# A ranked series of nanobody variants against a cyanobacterial DUF1877 protein

The target is a DUF1877 family protein from Cyanophyceae, possibly a single domain of it. The site is largely helical, with aromatic side chains bordered by polar and acidic ones. All structures and binding outcomes here are computed, and none is measured.

Target sequence: MGTTIWVLSKSKMTEGDDLDHSALFYAVEMLDPICEKLGLVKLSSFLDWTDFNINMSEDEEFPDEDTLRDTTSWFSPSEALPMLRALREYVKNSESERKSLFEQGKEHLSEELIEDLEDCIAKVEQISADGDLFHFCVVM

Starting nanobody sequence: QLQLVESGGGLVQAGGSLRLSCTASGSVYHMGWFRQGPGKEREFVASIDWVLGNTYYADSVKGRFTISRDNAKNTLYLQMNSLKSEDTAVYYCAAITFSDDGMKVWGKGTRVTVSS

The predicted pose of the binder on its target:
């Protein structure tokens, strides 16, 4: 099990949003320049590393939910959705471009990337409809 | 291939200060410092979210160590103040990559010895 992304809402935290989006995580490095070329905010701007850092720190107790909510970064869906939708269209447009986002031996993830983006968009759209905030939680 | 090069280690008296540096050869998104003392397991020291600048510290170093970055130089820093003998360790710079392994580019380490 490698590192992945979960879509979390501020009000609900981990509940219902701990589905893995590993293909999206592995593509971030190559997707960020595409965001920049398109004049859009970078995907990496919405990542939160708090969970990742706690898991790397063997001696520390995991904070309770209220502490995590209050000490992590949260973002408006409206800041991210135009970028996420543009990325979805970019990756759907060309199989060869989609595969090029992954290192050799990982090209099979290119098919999952579309599914990951569609699921993330749907989740962030629901969070927007709820009047809530989100982040992409990096999980080990 | 991303490479990390640490510098700034040395011998220092208890109560003294040192500043460690780590220069990255390519794009980074999350970087941190870890350390391994004699006969001990490697432990987390501090990290920084490169994009947002949020910082994270192990309890043992809070208030004494400060992590920071210089985007123009692609360089991570660790300012270590009020050093104690238990801070003696090899300090490693680390960065996540978006690869199969998730994280793992590590520097070769820089040795810090705190004498009483």
């Amino acid at each position: 099990m490698g590192t992945t992304i979960w879509v979390l809402s501020k009000s609900k935290m981990t509940e219902g949003d701990d589905l893995d989006h590993s293909a999206l995580f592995y593509a971030v490095e190559m997707l960020d320049p595409i965001c920049e070329k398109l004049g859009l905010v970078k995907l990496s701007s919405f990542l939160d590393w708090t969970d990742f850092n706690i898991n790397m720190s063997e001696d520390e107790e995991f904070p309770d939910e209220d502490t995590l909510r209050d000490t992590t970064s949260w973002f408006s869906p409206s800041e991210a959705l135009p970028m996420l939708r543009a990325l979805r269209e970019y990756v759907k447009n060309s199989e060869s471009e989609r595969k090029s986002l992954f290192e050799q031996g990982k090209e099979h993830l290119s098919e999952e990337l579309i599914e990951d983006l569609e699921d993330c968009i749907a989740k962030v759209e629901q969070i927007s409809a709820d009047g809530d905030l989100f982040h992409f939680c990096v999980v080990m | 291939q991303l490479q990390l090069v640490e510098s700034g280690g040395g011998l220092v008296q208890a109560g003294g200060s040192l500043r460690l540096s780590c220069t990255a050869s390519g794009s980074v998104y999350h970087m941190g410092w870890f350390r391994q003392g004699p006969g001990k397991e490697r432990e987390f020291v501090a990290s920084i979210d490169w994009v947002l600048g949020n910082t994270y510290y192990a309890d043992s170093v809070k208030g004494r160590f400060t992590i920071s970055r210089d985007n123009a130089k692609n360089t991570l820093y660790l300012q270590m103040n009020s050093l104690k003998s238990e801070d003696t360790a090899v300090y490693y710079c680390a960065a996540i990559t978006f690869s199969d392994d998730g994280m793992k580019v590590w520097g070769k380490g820089t040795r810090v010895t705190v004498s009483s």

In the starting model, binder H30, D49, I96 and F98 gather around target W49, while binder H30 and S47 hydrogen-bond to target N53. Each round modifies the running best, initially this design.

## 1. H30L and V51T

The H30L/V51T variant's engagement with the target likely intensifies greatly. Binder L30 gives up histidine's hydrogen bond but lies against target W49, F52 and N53, and leucine plausibly suits this aromatic surface better. Binder T51 only grazes target S44 and S45, while elsewhere binder F44 reaches target M56 and binder D101 meets target G2 and T3. The substitutions cannot be credited separately, and both are carried forward.

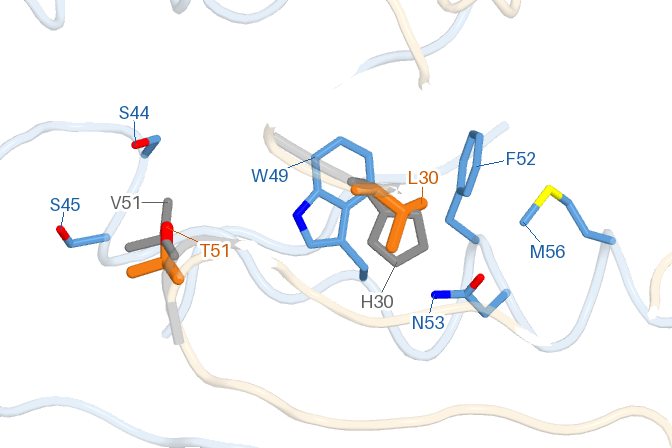
H30L and V51T near target S44, S45, W49, F52 and N53, with old side chains gray, new ones orange and target residues blue. Throughout, dashed lines are the polar contacts of just the one model drawn; the text follows the consensus of the predictions, so the two can differ.

## 2. L52R and K104R

The L52R/K104R variant, built from the running best, is predicted to be neither a stronger nor a weaker binder. Binder R52 keeps leucine's contact with target F75 and adds a hydrogen bond to the target S45 backbone. Binder R104 loses lysine's faint contact with target M56. The changes may be individually neutral or may cancel, and the pair is not kept.

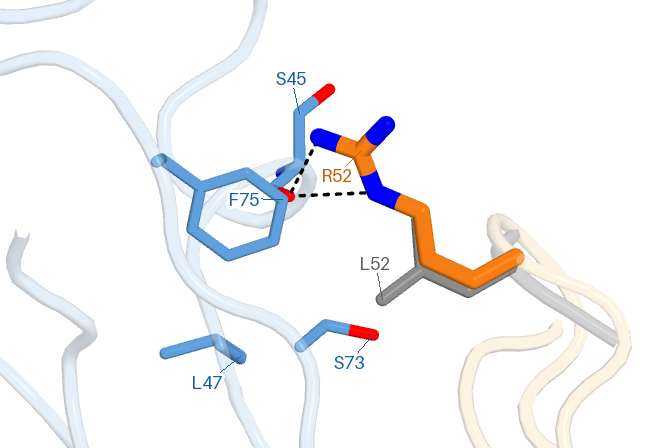
L52R beside target S45, L47, S73 and F75.

## 3. F98W

Placed in the running best, F98W seems strongly unfavorable to predicted binding. Binder F98 nestles among target F25, V28, E29, L47 and W49, whereas the tryptophan variant cannot be placed reliably on the target. The larger ring may not fit this pocket, and F98 stays.

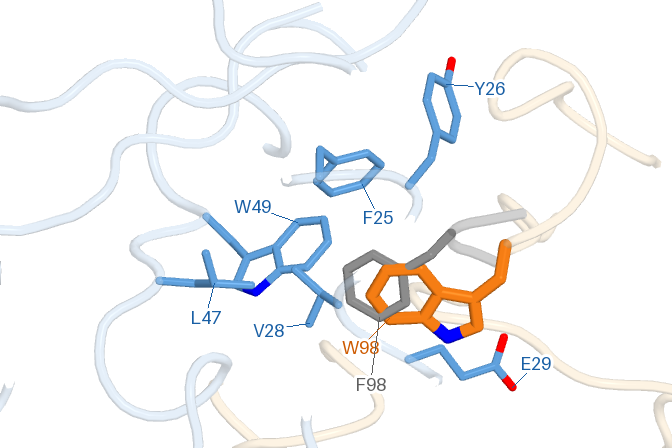
F98W among target F25, V28, E29, L47 and W49.

## 4. Y29R and G102S

For the Y29R/G102S variant, the modelled interface binds far worse. In the running best, binder Y29 rests on target E29 and S44, and binder G102 skims target T3 and F25. Arginine could in principle pair with the glutamate, but no dependable complex emerges. Losing either the ring or glycine's flexibility could be responsible, and both substitutions are dropped.

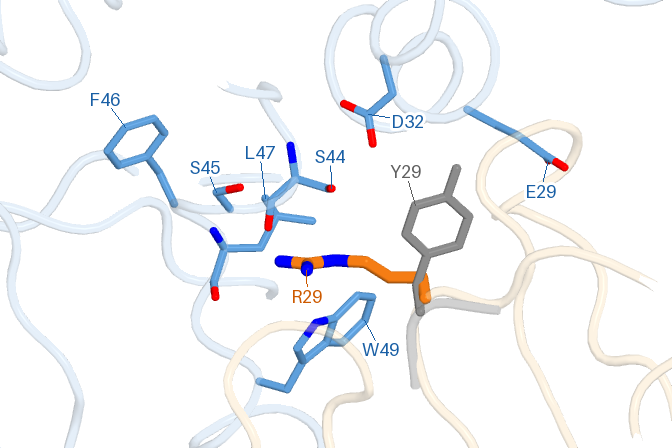
Y29R, overlaid on the earlier pose, near target E29, D32 and S44.

## 5. F98N

Compared with the running best, F98N is expected to produce much looser binding. Binder N98 hydrogen-bonds to the target Y26 backbone and still touches target E29, but the ring's contacts with target F25, V28, L47 and W49 disappear. A polar bond apparently cannot replace that hydrophobic packing, so F98 remains.

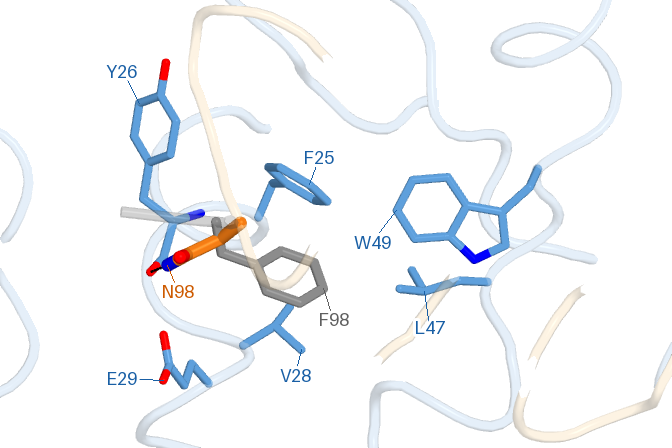
F98N beside target F25, Y26, E29 and W49.

## 6. S47Y

The S47Y variant's engagement with the target likely fades sharply. Binder S47 hydrogen-bonds to target N53, and with tyrosine the binding arrangement becomes uncertain. Tyrosine also has a hydroxyl, but carries it on a ring that probably needs more room than is available. Serine is retained.

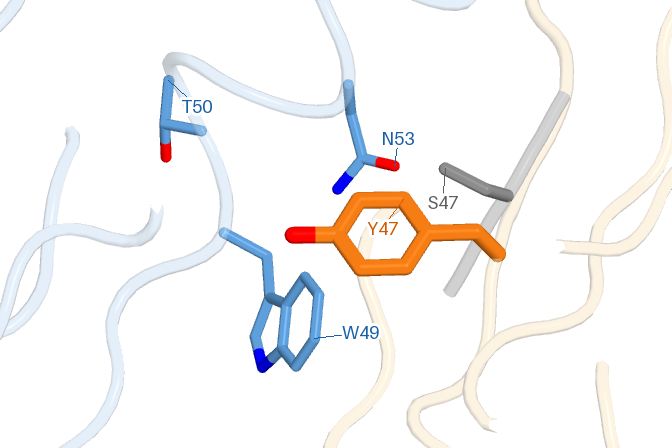
S47Y near target W49, T50 and N53.

## 7. L30A

Built from the running best, the L30A variant is predicted to be much the weaker binder. Binder L30 covers target W49, F52 and N53, while the alanine variant yields no trustworthy placement. A methyl group would presumably leave a gap at the center of the interface. Leucine stays.

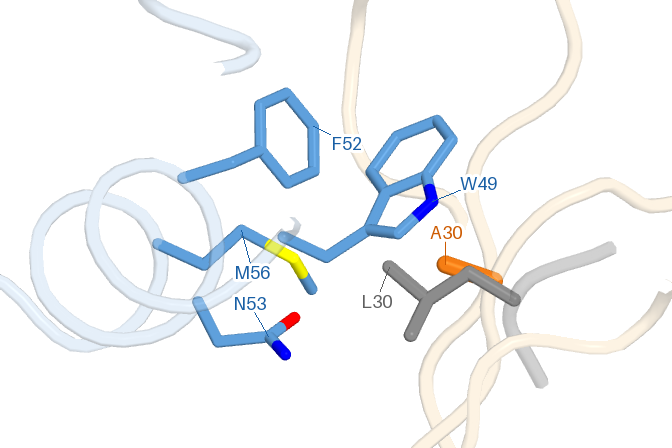
L30A facing target W49, F52, N53 and M56.

## 8. M103A

In the running best, M103A appears highly unfavorable to computed binding. Neither methionine nor alanine at this binder position holds a consistent target contact, and the only addition is binder K104 meeting target M56. The contacts do not explain the result, and M103 is kept.

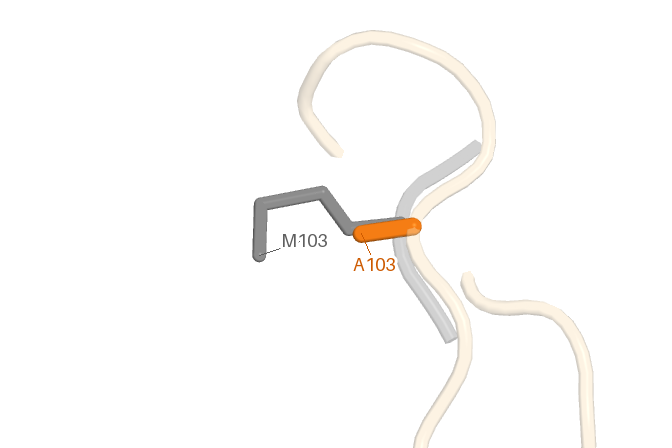
M103A, with no target residue close enough to be drawn.

## 9. F98V

With F98V, the interface is predicted to bind far worse. Binder V98 still touches target F25, V28 and E29 but no longer reaches target L47 and W49, and binder D101 loses target G2 and T3. Hydrophobic character alone seems insufficient: together with rounds 3 and 5, this suggests a pocket matched to phenylalanine's size and shape. The running best is unchanged.

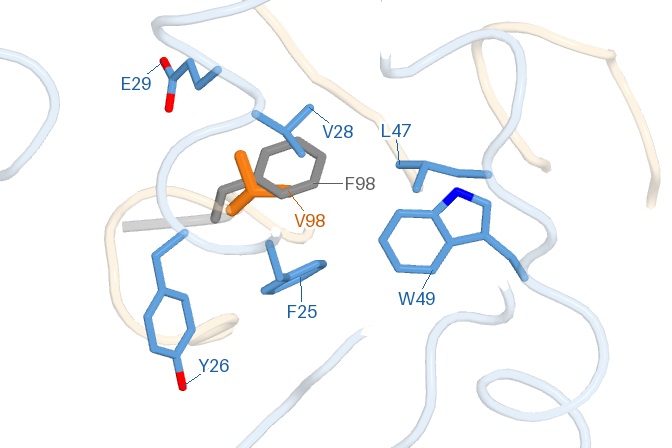
F98V among target F25, V28, E29, L47 and W49.

## 10. L30V

Relative to the running best, L30V produces looser predicted binding. Binder V30 keeps target W49 but loses target F52 and N53, and binder N54 loses its hydrogen bond to target S73. The penalty is milder than with alanine, consistent with a shorter side chain partly filling leucine's space. Valine is not adopted.

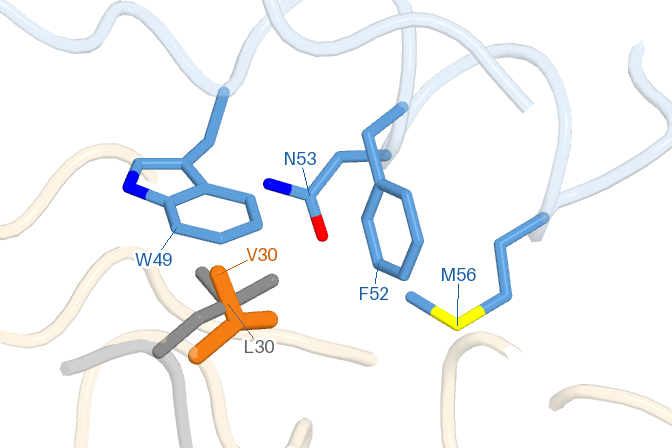
L30V facing target W49, F52 and N53.

## 11. D49Y

Target engagement likely fades steeply in the D49Y variant. Binder D49 lies against target W49, and although tyrosine might stack on a tryptophan, the variant has no well-defined position on the target. Added bulk or loss of the carboxylate may be the cause. Aspartate stays.

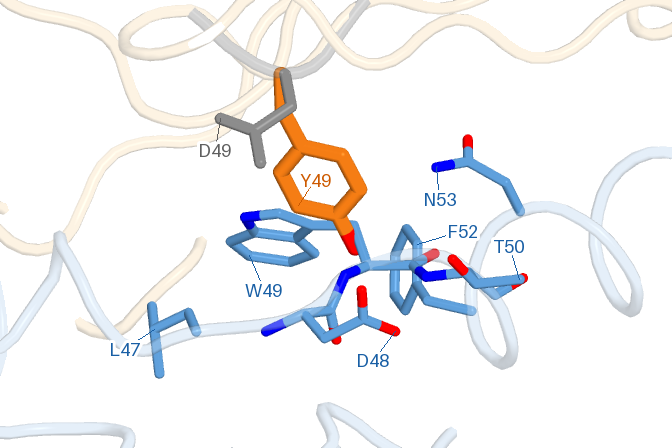
D49Y, overlaid on the earlier pose, near target W49, T50 and N53.

## 12. D49V and F98W

The D49V/F98W variant is expected to be a far weaker binder than the running best. Both original side chains touch target W49, and replacing them leaves no reliable model of the complex. Since F98W alone has a similar effect, this round says little about D49V. Neither is kept.

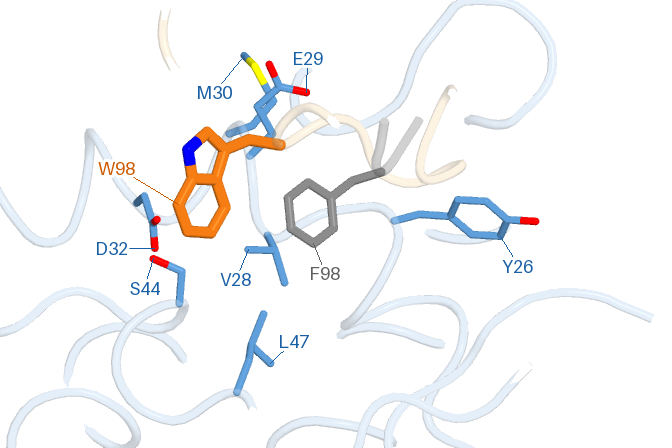
F98W, overlaid on the earlier pose, near target Y26, V28, E29 and L47.

## 13. S47H and D49V

Together, S47H and D49V seem very unfavorable to modelled binding. They replace small polar binder residues that meet target N53 and W49, respectively, and the variant's placement is again uncertain. The result fits a preference for compact polar groups here, but isolates neither substitution. Both are discarded.

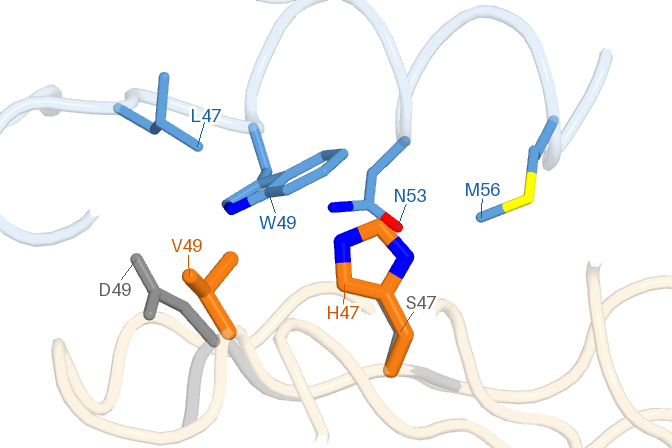
S47H and D49V, overlaid on the earlier pose, near target L47, W49, N53 and M56.

## 14. L52R

For the L52R variant, the computed interface binds better. Binder R52 preserves the contact with target F75 and hydrogen-bonds to the target S45 backbone, while binder M103 now touches target M56. Arginine plausibly helps by combining a long nonpolar stem with a polar tip. Comparison with round 2 suggests that K104R offsets the benefit there. L52R joins the running best.

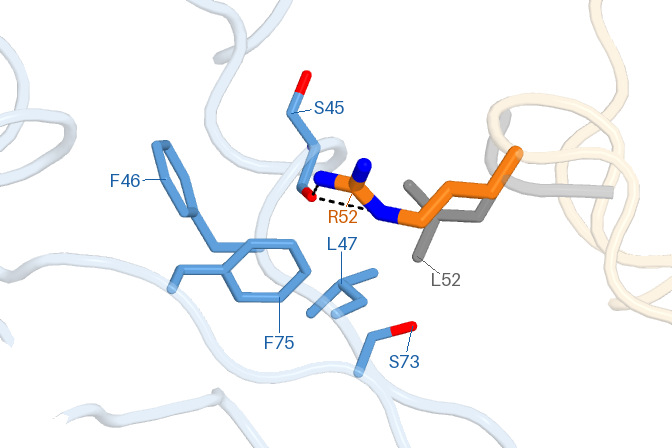
L52R beside target S45, F46, S73 and F75.

## 15. L30F and D100F

Against the running best, L30F with D100F gives much looser predicted binding. Binder F30 keeps leucine's contacts with target W49 and F52 and also touches target N53. Binder F100 lies against target Y26 and K106, but loses aspartate's hydrogen bond to the tyrosine and cannot complement the lysine's charge. Crowding at binder position 30 or lost polarity at 100 could account for the result. Neither substitution is retained.

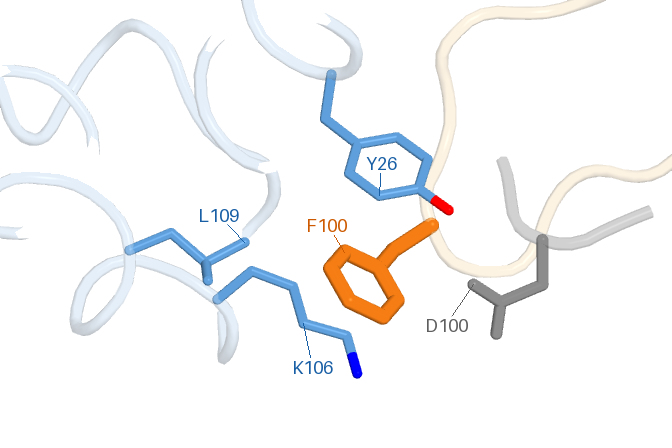
D100F near target Y26, K106 and L109, with the old binder overlaid on the new pose.

## 16. K104Y

The K104Y variant's engagement with the target likely intensifies. Binder K104 has no persistent partner, whereas Y104 settles against target F52 and M56, probably extending the hydrophobic interface with its ring. Binder Y56 also shifts from target I54 to hydrogen-bond with target T50. K104Y is carried forward.

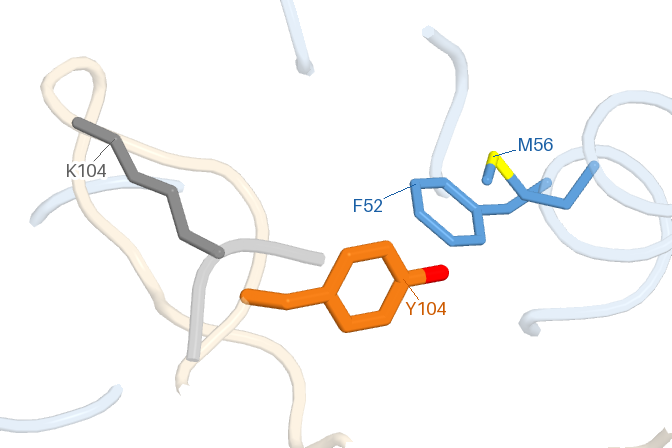
K104Y beside target F52 and M56.

## 17. Y56N

Made from the running best, the Y56N variant is predicted to be a much weaker binder. Binder Y56 hydrogen-bonds to target T50 and rests on target T50 and N53. Asparagine touches target N53 and bonds to its backbone but loses the threonine, and binder Y29 loses target E29. The smaller side chain may cover too little surface, and tyrosine stays.

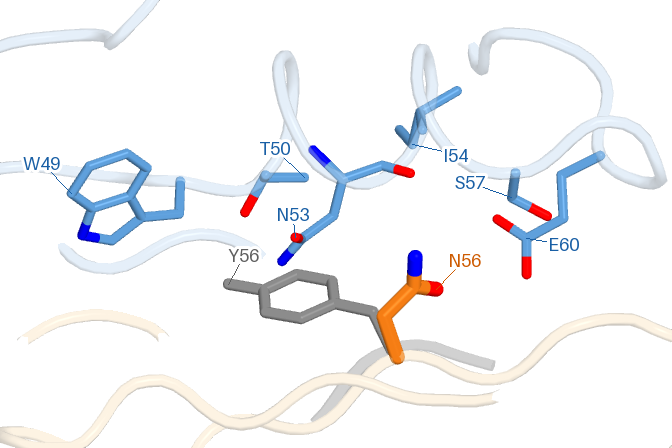
Y56N near target T50, N53 and I54.

## 18. R52Q and Y56H

Placed together in the running best, R52Q and Y56H seem inconsequential for predicted binding. Binder Q52 keeps target F75 and bonds to the target S45 backbone, which R52 no longer does in the running best. Binder H56 loses target T50 but lies against target N53 and I54. A ring may therefore matter more than the threonine bond, although the two substitutions could compensate for each other. The running best stands.

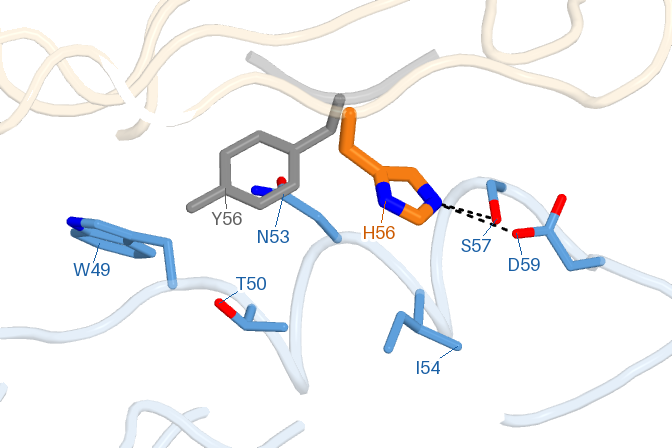
Y56H near target T50, N53, I54 and S57.

## The final design and what the target wants

The best design, from round 16, carries H30L, V51T, L52R and K104Y. It is predicted to bind far better than the start, with a confidently modelled interface.

Final sequence: QLQLVESGGGLVQAGGSLRLSCTASGSVYLMGWFRQGPGKEREFVASIDWTRGNTYYADSVKGRFTISRDNAKNTLYLQMNSLKSEDTAVYYCAAITFSDDGMYVWGKGTRVTVSS

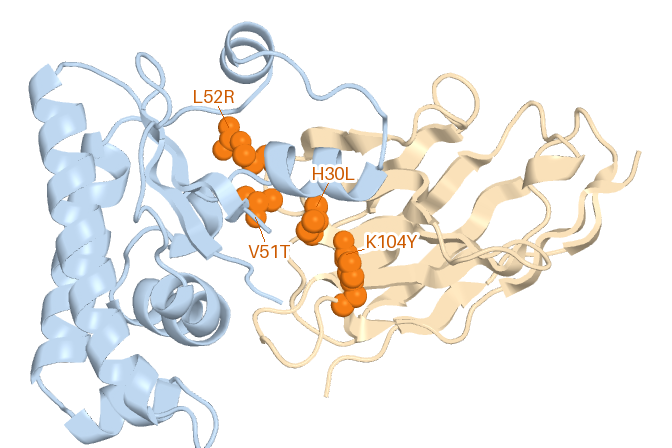
The final complex, with the target pale blue, the binder pale orange and side chains that differ from the start as orange spheres.

The predictions favor closely fitted hydrophobic packing around target W49 and F52. Binder position 98 does best with phenylalanine, over larger, smaller or polar alternatives, and position 30 with leucine rather than shorter side chains. Tyrosine at binder 104 extends this packing across target F52 and M56.

Around this core, the models favor a long, polar-tipped side chain at binder 52, against target F75, and a ring at binder 56, against target N53. They also favor keeping binder S47 and D49 small and polar, and retaining binder M103, which touches target F52 and M140 in the final model. Binder Y29, D100 and G102 are reasonable to preserve, though the evidence comes only from paired substitutions. The changes predicted to be most worth avoiding are added bulk at binder 47, 49 or 98, and small side chains at binder 30, 56, 98 or 103.